# Antibody contacts on an acidic, helical face of TnpV

A surface that mixes charged and greasy side chains poses an awkward chemical problem. Charges need partners when they lose contact with water, hydrophobic patches need a close fit, and a group that suits one neighbour may repel the next. The largely helical site considered here, on the TnpV protein from Micromonosporaceae, held glutamates, glutamines and an arginine alongside aromatic and aliphatic residues.

Target sequence, possibly a single domain of the protein: MNQYGSQAKRYWQKNLPRQYGQIEDPVAFFGEMGEAMAEQIDELSRQIAGPDQPGEGYLGKLGRLQMARVEAETEVMRELLPQPEDAQQVEGDPAA

Starting antibody Fv: VH: QVQLVQSGAEVKKPGASVKLSCKASGFTFTRSRISWVRQAPGQGLEWMGEIRPRFGIINYAQKFQGRVTITADTSTSTAYMELSSLRSEDTAVYYCARAVRKVTLPEKPKLTNYFDSWGQGTLVTVSS VL: DIQMTQSPSSLSASVGDKVTITCHASQGSKYKFAWYQQKPGKAPKPLIYATSTPQSGVPSRFSGGGSGADYTLTISSLQPEDFATYYCQQEYKGSLTFGQGTKVEIK

Predicted structure:
Amino acid sequence: MNQYGSQAKRYWQKNLPRQYGQIEDPVAFFGEMGEAMAEQIDELSRQIAGPDQPGEGYLGKLGRLQMARVEAETEVMRELLPQPEDAQQVEGDPAA
Amino acid sequence: QVQLVQSGAEVKKPGASVKLSCKASGFTFTRSRISWVRQAPGQGLEWMGEIRPRFGIINYAQKFQGRVTITADTSTSTAYMELSSLRSEDTAVYYCARAVRKVTLPEKPKLTNYFDSWGQGTLVTVSS
Amino acid sequence: DIQMTQSPSSLSASVGDKVTITCHASQGSKYKFAWYQQKPGKAPKPLIYATSTPQSGVPSRFSGGGSGADYTLTISSLQPEDFATYYCQQEYKGSLTFGQGTKVEIK
């Protein structure tokens, strides 16, 4: 299970305990989710970063690629993990 | 309330271009996925492309690559679709729609992409 | 390229009938099917996503199923408001494809 699968698993345990409890095989479920997230982050980060820039030094390129990856990670997690105001919020996850 | 309100009907001659608008309300437009789908009279639905407004990332259906331009204005929460070099076969109702991605339960995390909200449609007529 | 073939292309039925519409994908599909209802002069409305999950507010008489390349939409007891055209939809490699539609008409 990659880092994204582990983050997703912890997020569901904390924020969606009833939905988490419905999962038959959490290791397999979040393993697959983590792989899907990594693939989408790689694709989105490439799209955000864009092509190499003329005259860009090594540190400049590294910074651009790192910023693109952070932004892609943020967006993919927001899109694929349930949000408090989305349909998951409407179904409710009571505090008790 | 989620709404997608489209611009009015257009009549065009072959070779012209048309630019349609789709104004969104009731959701966070910048973090959404907006698609354009058309339907010729008496025919089925045909996906044209999608935009992610936050990043300006656009995916076009291969059939329309080179003729369609999809854009968004985040300050007005409005998506646009421009189709160039119009032909009579481009006569259709053009819809904008919000795509959502859901993770299903309980066995596998199925990432599904479907259109949960549609605009009212815009008729574009291309006649010689 | 994925091809989506619905069957039948049209049917006539009476209120209370059970109706089944099938959708066949020409290539190995993923489990990413959706179904839409469209009435004349209106935009399509979502019914089913992820093969079998109903959209919120969809009456229980609508159900989806299937696996592999073959998927179904079933209306267990047809109501007057169900006379419409139905479309299946699949996502494959980032592209979306619709079936050609099935028109359900009143007998």
């Amino acid at each position: 299970m990659n880092q994204y699968g582990s983050q997703a698993k912890r997020y569901w345990q904390k924020n969606l305990p009833r939905q988490y409890g419905q999962i038959e095989d959490p290791v397999a479920f979040f393993g697959e989710m983590g792989e899907a997230m990594a693939e989408q982050i790689d694709e989105l980060s490439r799209q955000i970063a864009g092509p190499d820039q003329p005259g860009e030094g090594y540190l400049g390129k590294l910074g651009r690629l790192q910023m693109a990856r952070v932004e892609a990670e943020t967006e993919v997690m927001r899109e694929l993990l349930p949000q408090p105001e989305d349909a998951q919020q409407v179904e409710g996850d009571p505090a008790a | 309330q989620v709404q997608l309100v489209q611009s009015g009907a257009e009549v065009k001659k072959p070779g012209a271009s048309v630019k349609l608008s789709c104004k969104a309300s009731g959701f966070t437009f910048t973090r959404s996925r907006i698609s354009w789908v058309r339907q010729a009279p008496g025919q089925g639905l045909e996906w044209m492309g999608e935009i992610r407004p936050r990043f300006g990332i656009i995916n076009y259906a291969q059939k329309f690559q080179g003729r369609v331009t999809i854009t968004a204005d985040t300050s007005t929460s409005t998506a646009y679709m421009e189709l160039s070099s119009l032909r009579s076969e481009d006569t259709a109702v053009y819809y904008c729609a919000r795509a959502v991605r859901k993770v299903t339960l309980p066995e596998k995390p199925k990432l599904t992409n479907y259109f949960d909200s549609w605009g009212q449609g815009t008729l574009v007529t291309v006649s010689s | 390229d994925i091809q989506m073939t619905q069957s039948p292309s049209s049917l006539s039925a009476s209120v209370g009938d059970k109706v089944t519409i099938t959708c066949h994908a020409s290539q190995g599909s993923k489990y990413k099917f959706a179904w839409y209802q469209q009435k004349p002069g209106k935009a399509p409305k979502p019914l089913i996503y992820a093969t079998s999950t109903p959209q919120s507010g969809v009456p229980s008489r609508f159900s989806g199923g299937g696996s592999g390349a073959d998927y179904t939409l079933t209306i267990s007891s047809l109501q007057p408001e169900d006379f419409a055209t139905y479309y299946c939809q699949q996502e494959y490699k980032g592209s979306l494809t619709f079936g050609q539609g099935t028109k359900v008409e009143i007998k």

All structures and binding effects described here were computed, and none was measured. Antibody residues are marked HC (heavy chain) or LC (light chain) and numbered sequentially along each chain; residues without a chain label belong to the target. Each variant was compared with the parent sequence, meaning the best design up to that point.

In the starting model, arginines from CDR-H1 and CDR-H2 faced Glu75 and Glu79, while HC Phe55 rested against Leu44, Ile48, Glu71 and Glu75. The long CDR-H3 loop reached across to Trp12, Phe29 and Met33.

## 1. HC position 31

Asparagine in place of HC Arg31, in CDR-H1, was predicted to strengthen binding. The arginine had formed a salt bridge with Glu75, but had also pressed its positive charge close to Arg78. Asparagine gave up the salt bridge, kept the packing and backbone hydrogen bond with Arg78, and added a further hydrogen bond to it. Relief of charge repulsion probably outweighed the lost ion pair.

Elsewhere, HC Arg101 gained packing against Glu79, while HC Phe55, HC Val103 and HC Leu105 lost touch with Glu71, Trp12 and Ile23, respectively. HC Asn31 entered the parent sequence.

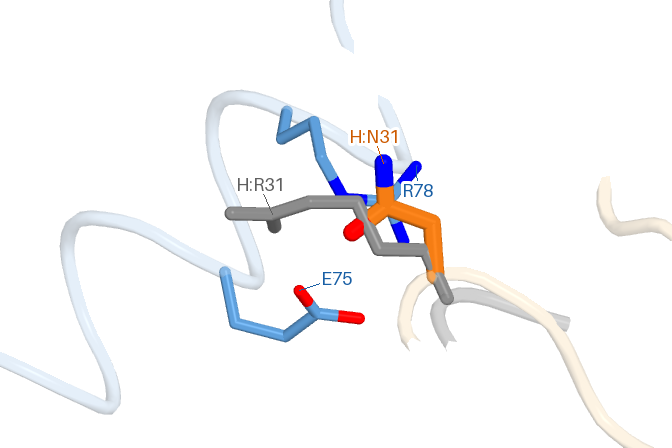
Asparagine (orange) in place of HC Arg31 (gray), with the target's Glu75 and Arg78 in blue. Each close-up shows one of several predicted models, with close polar atoms joined by dashes; a bond that most other predictions lack is treated as absent in the text.

## 2. HC position 33

Histidine in place of HC Arg33 was predicted to be neutral. The salt bridge from this CDR-H1 position to Glu79 became a hydrogen bond, while HC Ile57 picked up Ile48 and HC Val103 regained Trp12. A polar partner for the carboxylate seemed sufficient here, even without a full positive charge. The parent sequence kept its arginine.

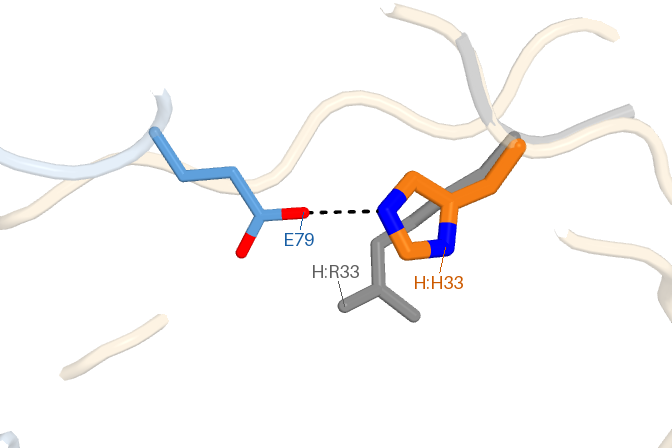
Histidine in place of HC Arg33, shown with Glu79.

## 3. HC position 57

With leucine in place of HC Ile57, predicted affinity stayed level. Both isomers lay against Gln47 from CDR-H2, suggesting that this contact was indifferent to where the side chain branched. Isoleucine was retained.

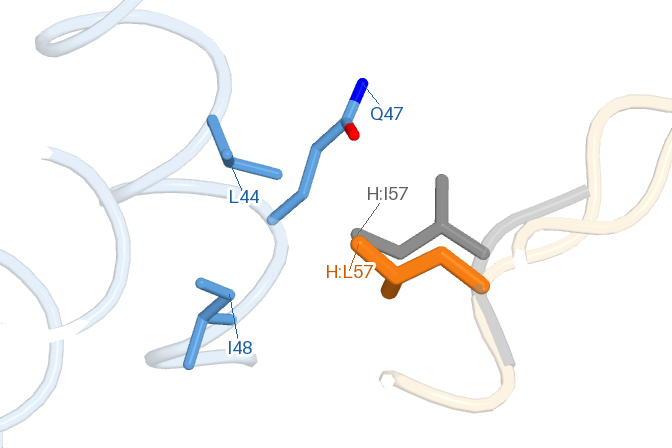
Leucine in place of HC Ile57, near Leu44, Gln47 and Ile48.

## 4. HC positions 54 and 55

Isoleucine in place of HC Arg54, together with glutamine in place of HC Phe55, produced a large predicted loss. In the parent sequence, the arginine had paired with Glu75 despite lying near Arg78, and the phenylalanine had covered Leu44, Ile48 and Glu75. The variant could not be placed reliably on the target, so its own contacts were unknown.

Removing a counter-charge and putting a polar amide opposite aliphatic residues could each have been costly, but their effects could not be separated. Neither substitution was kept.

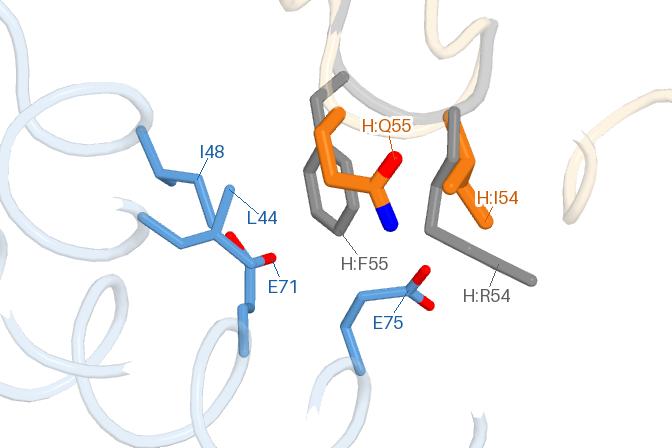
Isoleucine in place of HC Arg54 and glutamine in place of HC Phe55, laid onto the parent pose beside Leu44, Ile48, Glu71 and Glu75.

## 5. HC position 52

Predicted affinity fell sharply with serine in place of HC Arg52. This CDR-H2 arginine had bridged Glu75 and Glu79, which lie a helical turn apart, and had also packed against Leu44. No trustworthy binding geometry emerged for the variant. Serine has neither the reach nor the charge to serve both carboxylates, which plausibly explained the loss. The arginine stayed.

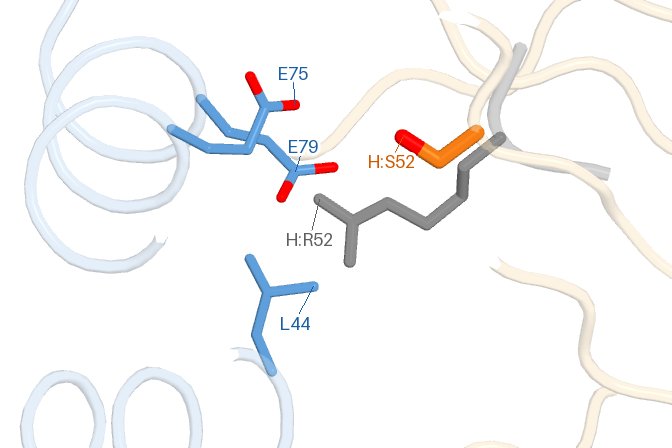
Serine in place of HC Arg52, with Leu44, Glu75 and Glu79.

## 6. HC position 107

Isoleucine in place of HC Glu107, in CDR-H3, left predicted binding essentially unchanged. Old and new side chains alike only grazed Phe29. With so little contact, exchanging an acid for a hydrocarbon apparently offered nothing, and the substitution was dropped.

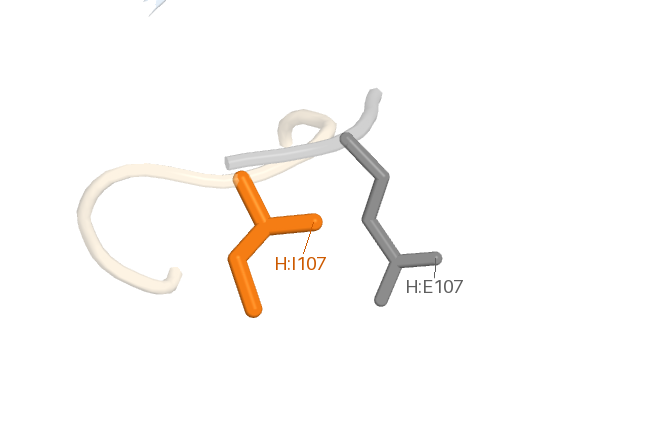
Isoleucine in place of HC Glu107, with no target residue near enough to be drawn.

## 7. LC position 49

Tryptophan in place of LC Tyr49 was predicted to bind about as well as the parent sequence. The framework tyrosine had brushed Glu91, near the target's C-terminus, whereas tryptophan found no consistent partner. HC Leu111 gained packing against Gln40. The position appeared peripheral, and tyrosine remained.

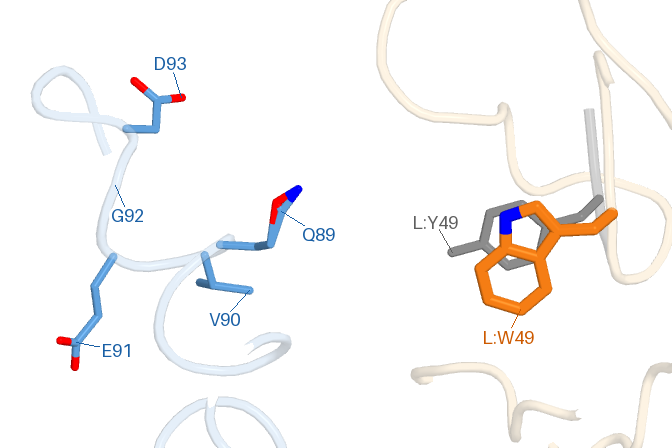
Tryptophan in place of LC Tyr49, beside the target stretch from Gln89 to Asp93.

## 8. HC position 52

Leucine in place of HC Arg52 was predicted to be strongly deleterious. As with serine, the variant had no dependable pose. Leucine could in principle have replaced some packing against Leu44, but it offered nothing to the charges of Glu75 and Glu79. The similar results for a small polar residue and a larger hydrophobic one pointed to arginine's long, positively charged side chain as the requirement. The parent sequence was unchanged.

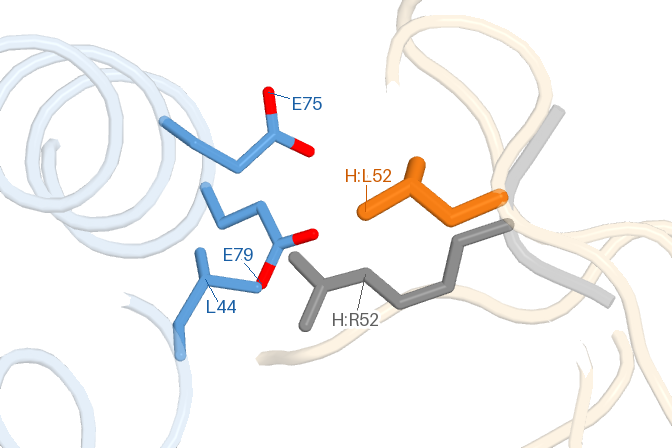
Leucine in place of HC Arg52, with Leu44, Glu75 and Glu79.

## 9. HC position 109

Predicted affinity rose with phenylalanine in place of HC Pro109. The proline in CDR-H3 had lain against Phe29, Glu32 and Met33; phenylalanine preserved those contacts and extended to Ala36. A phenyl ring probably fitted this mostly nonpolar helical patch better than the compact proline did.

Changes farther away may also have contributed. HC Ile57 reached Ile48, and hydrogen bonds formed from HC Asn59 to Gln47 and from LC Tyr31 to Gln40, although HC Arg101 lost its packing against Glu79. HC Phe109 joined HC Asn31 in the parent sequence.

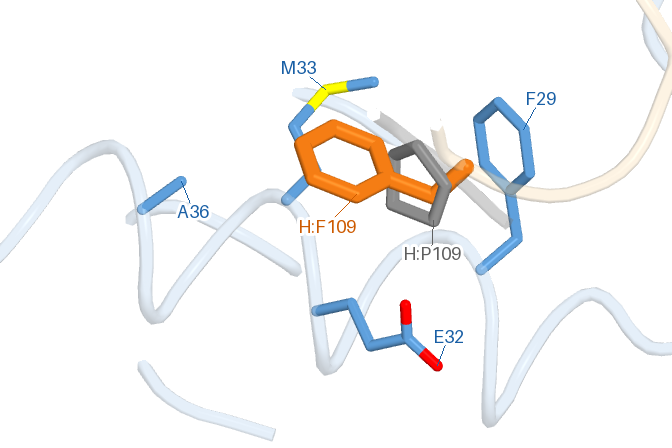
Phenylalanine in place of HC Pro109, against Phe29, Glu32, Met33 and Ala36.

## 10. HC positions 31 and 58

Tyrosine in place of HC Asn31, combined with threonine in place of HC Ile58, was predicted to be neutral. Tyrosine still leaned on Arg78 but lacked the backbone hydrogen bond. In CDR-H2, threonine came marginally into contact with Gln47, where isoleucine had had no regular partner. The hydrogen bond from HC Arg101 to Gln40 also disappeared. These small changes brought no net advantage, and neither substitution was carried forward.

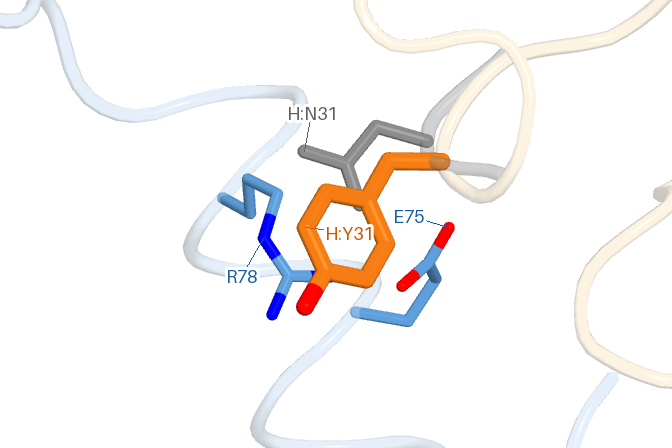
Tyrosine in place of HC Asn31, near Glu75 and Arg78.

## 11. HC positions 105 and 109

The variant with glutamine in place of HC Leu105 and tryptophan in place of HC Phe109 was predicted to bind far worse. Glutamine still met Trp12, and tryptophan touched the same Phe29, Glu32, Met33 and Ala36 as before, so the contacts alone did not explain the result.

The antibody did shift on the target. The bulkier indole may have displaced CDR-H3, or the polar amide may have been a poor neighbour for Trp12, but neither substitution was tested alone. Both were discarded.

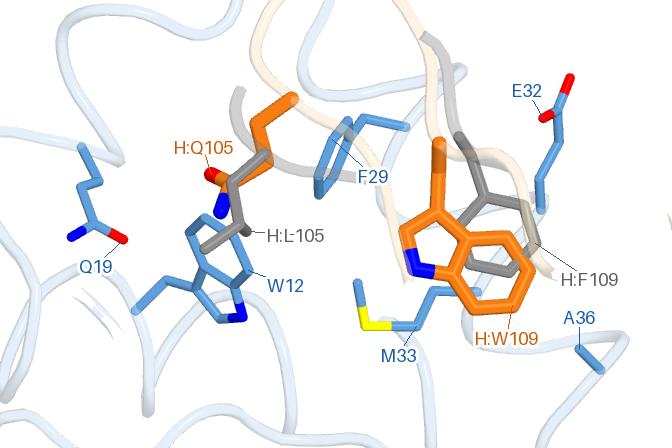
Glutamine in place of HC Leu105 and tryptophan in place of HC Phe109, with Trp12, Gln19, Phe29, Glu32, Met33 and Ala36.

## 12. HC positions 32 and 107

Threonine in place of HC Ser32 and aspartate in place of HC Glu107 gave no appreciable predicted gain or loss. Neither residue at HC position 32 engaged the target steadily, and the shorter acid skimmed Phe29 much as glutamate had. HC Asn31 gained a hydrogen bond to Arg78. Both substitutions were conservative and lay at the margins, which probably accounted for their small effect. The parent sequence stood.

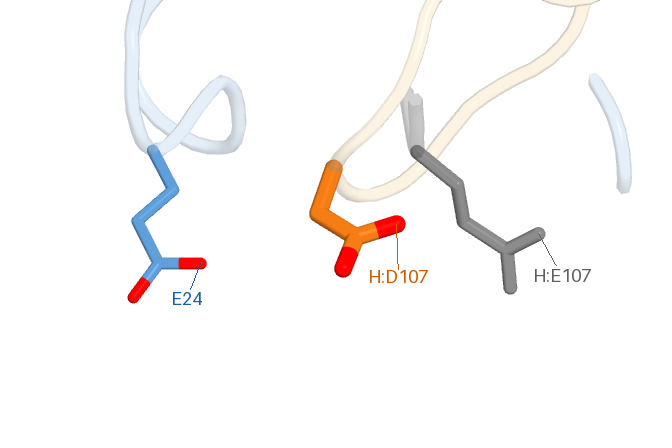
Aspartate in place of HC Glu107, near Glu24.

## 13. HC position 101

Proline in place of HC Arg101, in CDR-H3, was predicted to weaken binding. The arginine had formed a salt bridge with Glu79 while packing against and hydrogen-bonding to Gln40. Proline merely rested against Glu79.

The pose moved, breaking the salt bridge from LC Lys30 to Glu39 and the hydrogen bonds from HC Asn59 to Gln47 and LC Tyr31 to Gln40. A new hydrogen bond from HC Asn31 to Arg78 and packing of HC Phe55 on Leu44 did not compensate. Lost charge pairing was a likely cause, perhaps compounded by proline's restriction of the backbone. Arginine was kept.

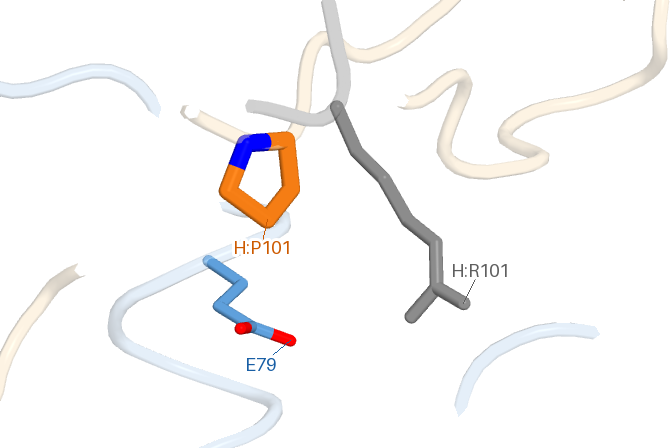
Proline in place of HC Arg101, shown with Glu79, with the parent antibody laid onto the variant's pose.

## 14. HC position 55

Tyrosine in place of HC Phe55 made little difference to predicted affinity. The ring stayed against Ile48 and Glu75 and also reached Glu71, with some movement of the overall pose. This border between aliphatic and acidic residues seemed to accept either aromatic side chain. Phenylalanine remained in the parent sequence.

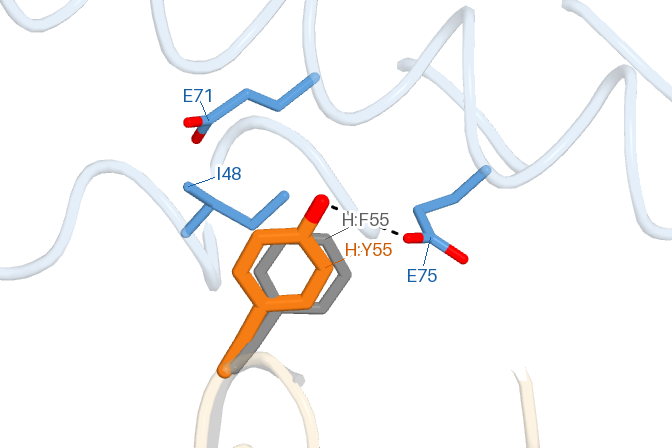
Tyrosine in place of HC Phe55, with Ile48, Glu71 and Glu75.

## 15. HC position 31

Tyrosine in place of HC Asn31, this time alone, was again predicted to be neutral. Packing against Arg78 persisted and the backbone hydrogen bond was lost. That such different uncharged residues performed alike supported the inference that the earlier predicted gain came mainly from removing a positive charge beside Arg78. Asparagine was retained.

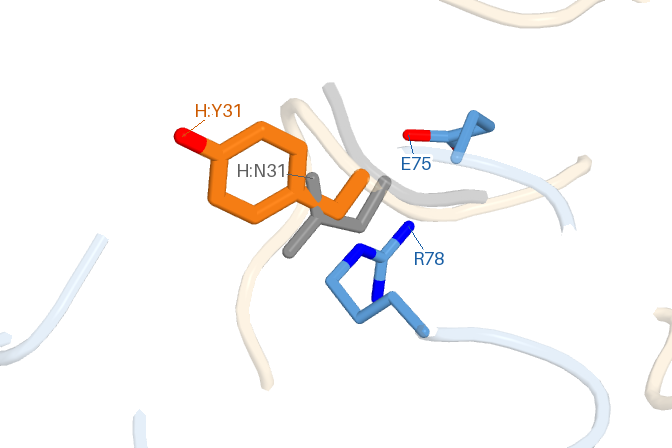
Tyrosine in place of HC Asn31 as a single substitution, with Glu75 and Arg78.

## 16. HC position 107 and LC position 94

Proline in place of HC Glu107, together with asparagine in place of LC Gly94, yielded a predicted gain. Where glutamate had only grazed Phe29, the backbone at HC Pro107 now hydrogen-bonded to the backbone of Glu24, in a target loop. Neighbouring HC Pro106 settled against Trp12 and Ile23. In CDR-L3, asparagine lightly touched Glu43, whereas glycine had made no lasting contact. HC Arg101 lost its hydrogen bond to Gln40, and HC Phe109 drew away from Ala36.

Consecutive prolines may have held the tip of CDR-H3 in a suitable shape. That would fit the neutral results for isoleucine and aspartate better than charge removal alone, although a contribution from LC Asn94 could not be excluded. Both substitutions entered the parent sequence.

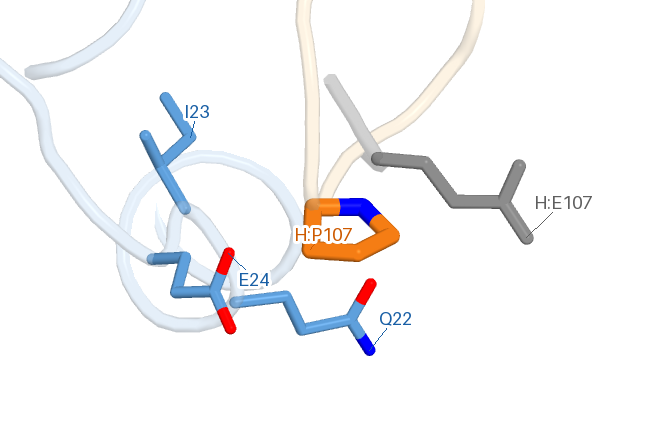
Proline in place of HC Glu107, beside Gln22, Ile23 and Glu24.

## 17. HC positions 101 and 112

With proline in place of HC Arg101 and alanine in place of HC Thr112, predicted affinity fell. Proline packed against Glu79 and Leu80 but lacked the arginine's salt bridge to Glu79 and its contact with Gln40. Neither residue at HC position 112 held a steady contact, and HC Phe109 regained Ala36. Since proline alone had already been predicted to be deleterious, it was the likelier cause. Neither substitution was adopted.

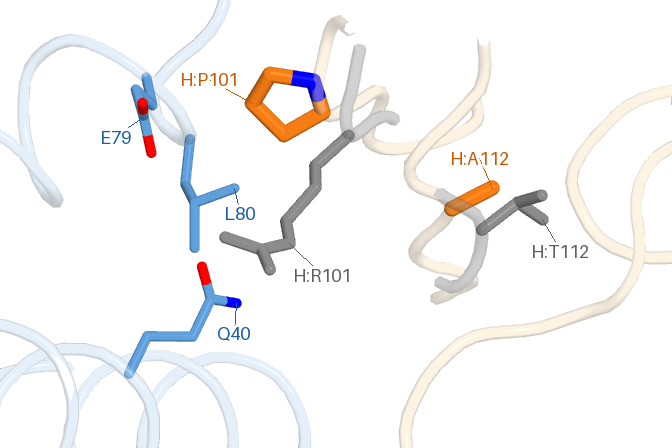
Proline in place of HC Arg101 and alanine in place of HC Thr112, with Gln40, Glu79 and Leu80.

## The resulting design

The best design was variant 16, which carried HC Asn31, HC Pro107, HC Phe109 and LC Asn94. It was predicted to bind far better than the starting antibody, and its interface was modelled with confidence.

Final sequence: VH: QVQLVQSGAEVKKPGASVKLSCKASGFTFTNSRISWVRQAPGQGLEWMGEIRPRFGIINYAQKFQGRVTITADTSTSTAYMELSSLRSEDTAVYYCARAVRKVTLPPKFKLTNYFDSWGQGTLVTVSS VL: DIQMTQSPSSLSASVGDKVTITCHASQGSKYKFAWYQQKPGKAPKPLIYATSTPQSGVPSRFSGGGSGADYTLTISSLQPEDFATYYCQQEYKNSLTFGQGTKVEIK

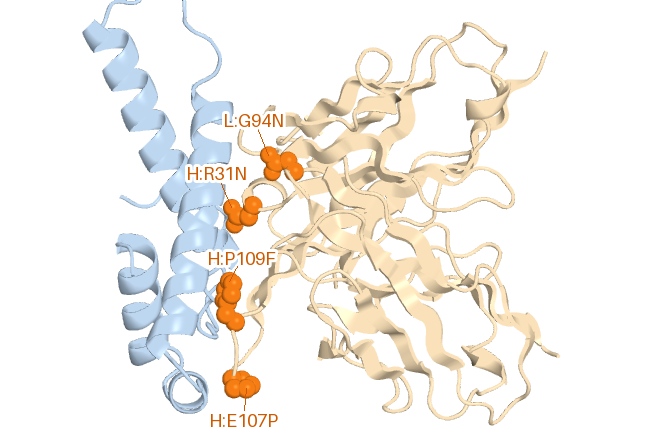
The whole final complex, with the target in pale blue, the antibody in pale orange and side chains that differ from the start as orange spheres.

## What this target wants from a binder

The predictions favored positive charge directed at Glu75 and Glu79. Arginine at HC position 52 had the strongest support, followed by arginine at HC position 101, while HC position 33 also accepted histidine. Beside Arg78, they favored an uncharged residue at HC position 31, either asparagine or tyrosine. HC Arg54 paired with Glu75 too, but its individual value was unresolved.

Around that charged centre, the models favored phenylalanine at HC position 109 against Phe29 and Met33, phenylalanine or tyrosine at HC position 55 against Ile48, and isoleucine or leucine at HC position 57. Proline at HC position 107, tested only alongside LC Asn94, accompanied a closer fit to the loop at Ile23 and Glu24. HC Asn59, LC Lys30 and LC Tyr31 supplied polar contacts to Gln47, Glu39 and Gln40, respectively, but were never varied.

The predictions argued against serine or leucine at HC position 52, proline at HC position 101, and the pairings of HC Ile54 with HC Gln55 and HC Gln105 with HC Trp109. Swapping side chains that scarcely reached the target generally offered little predicted benefit.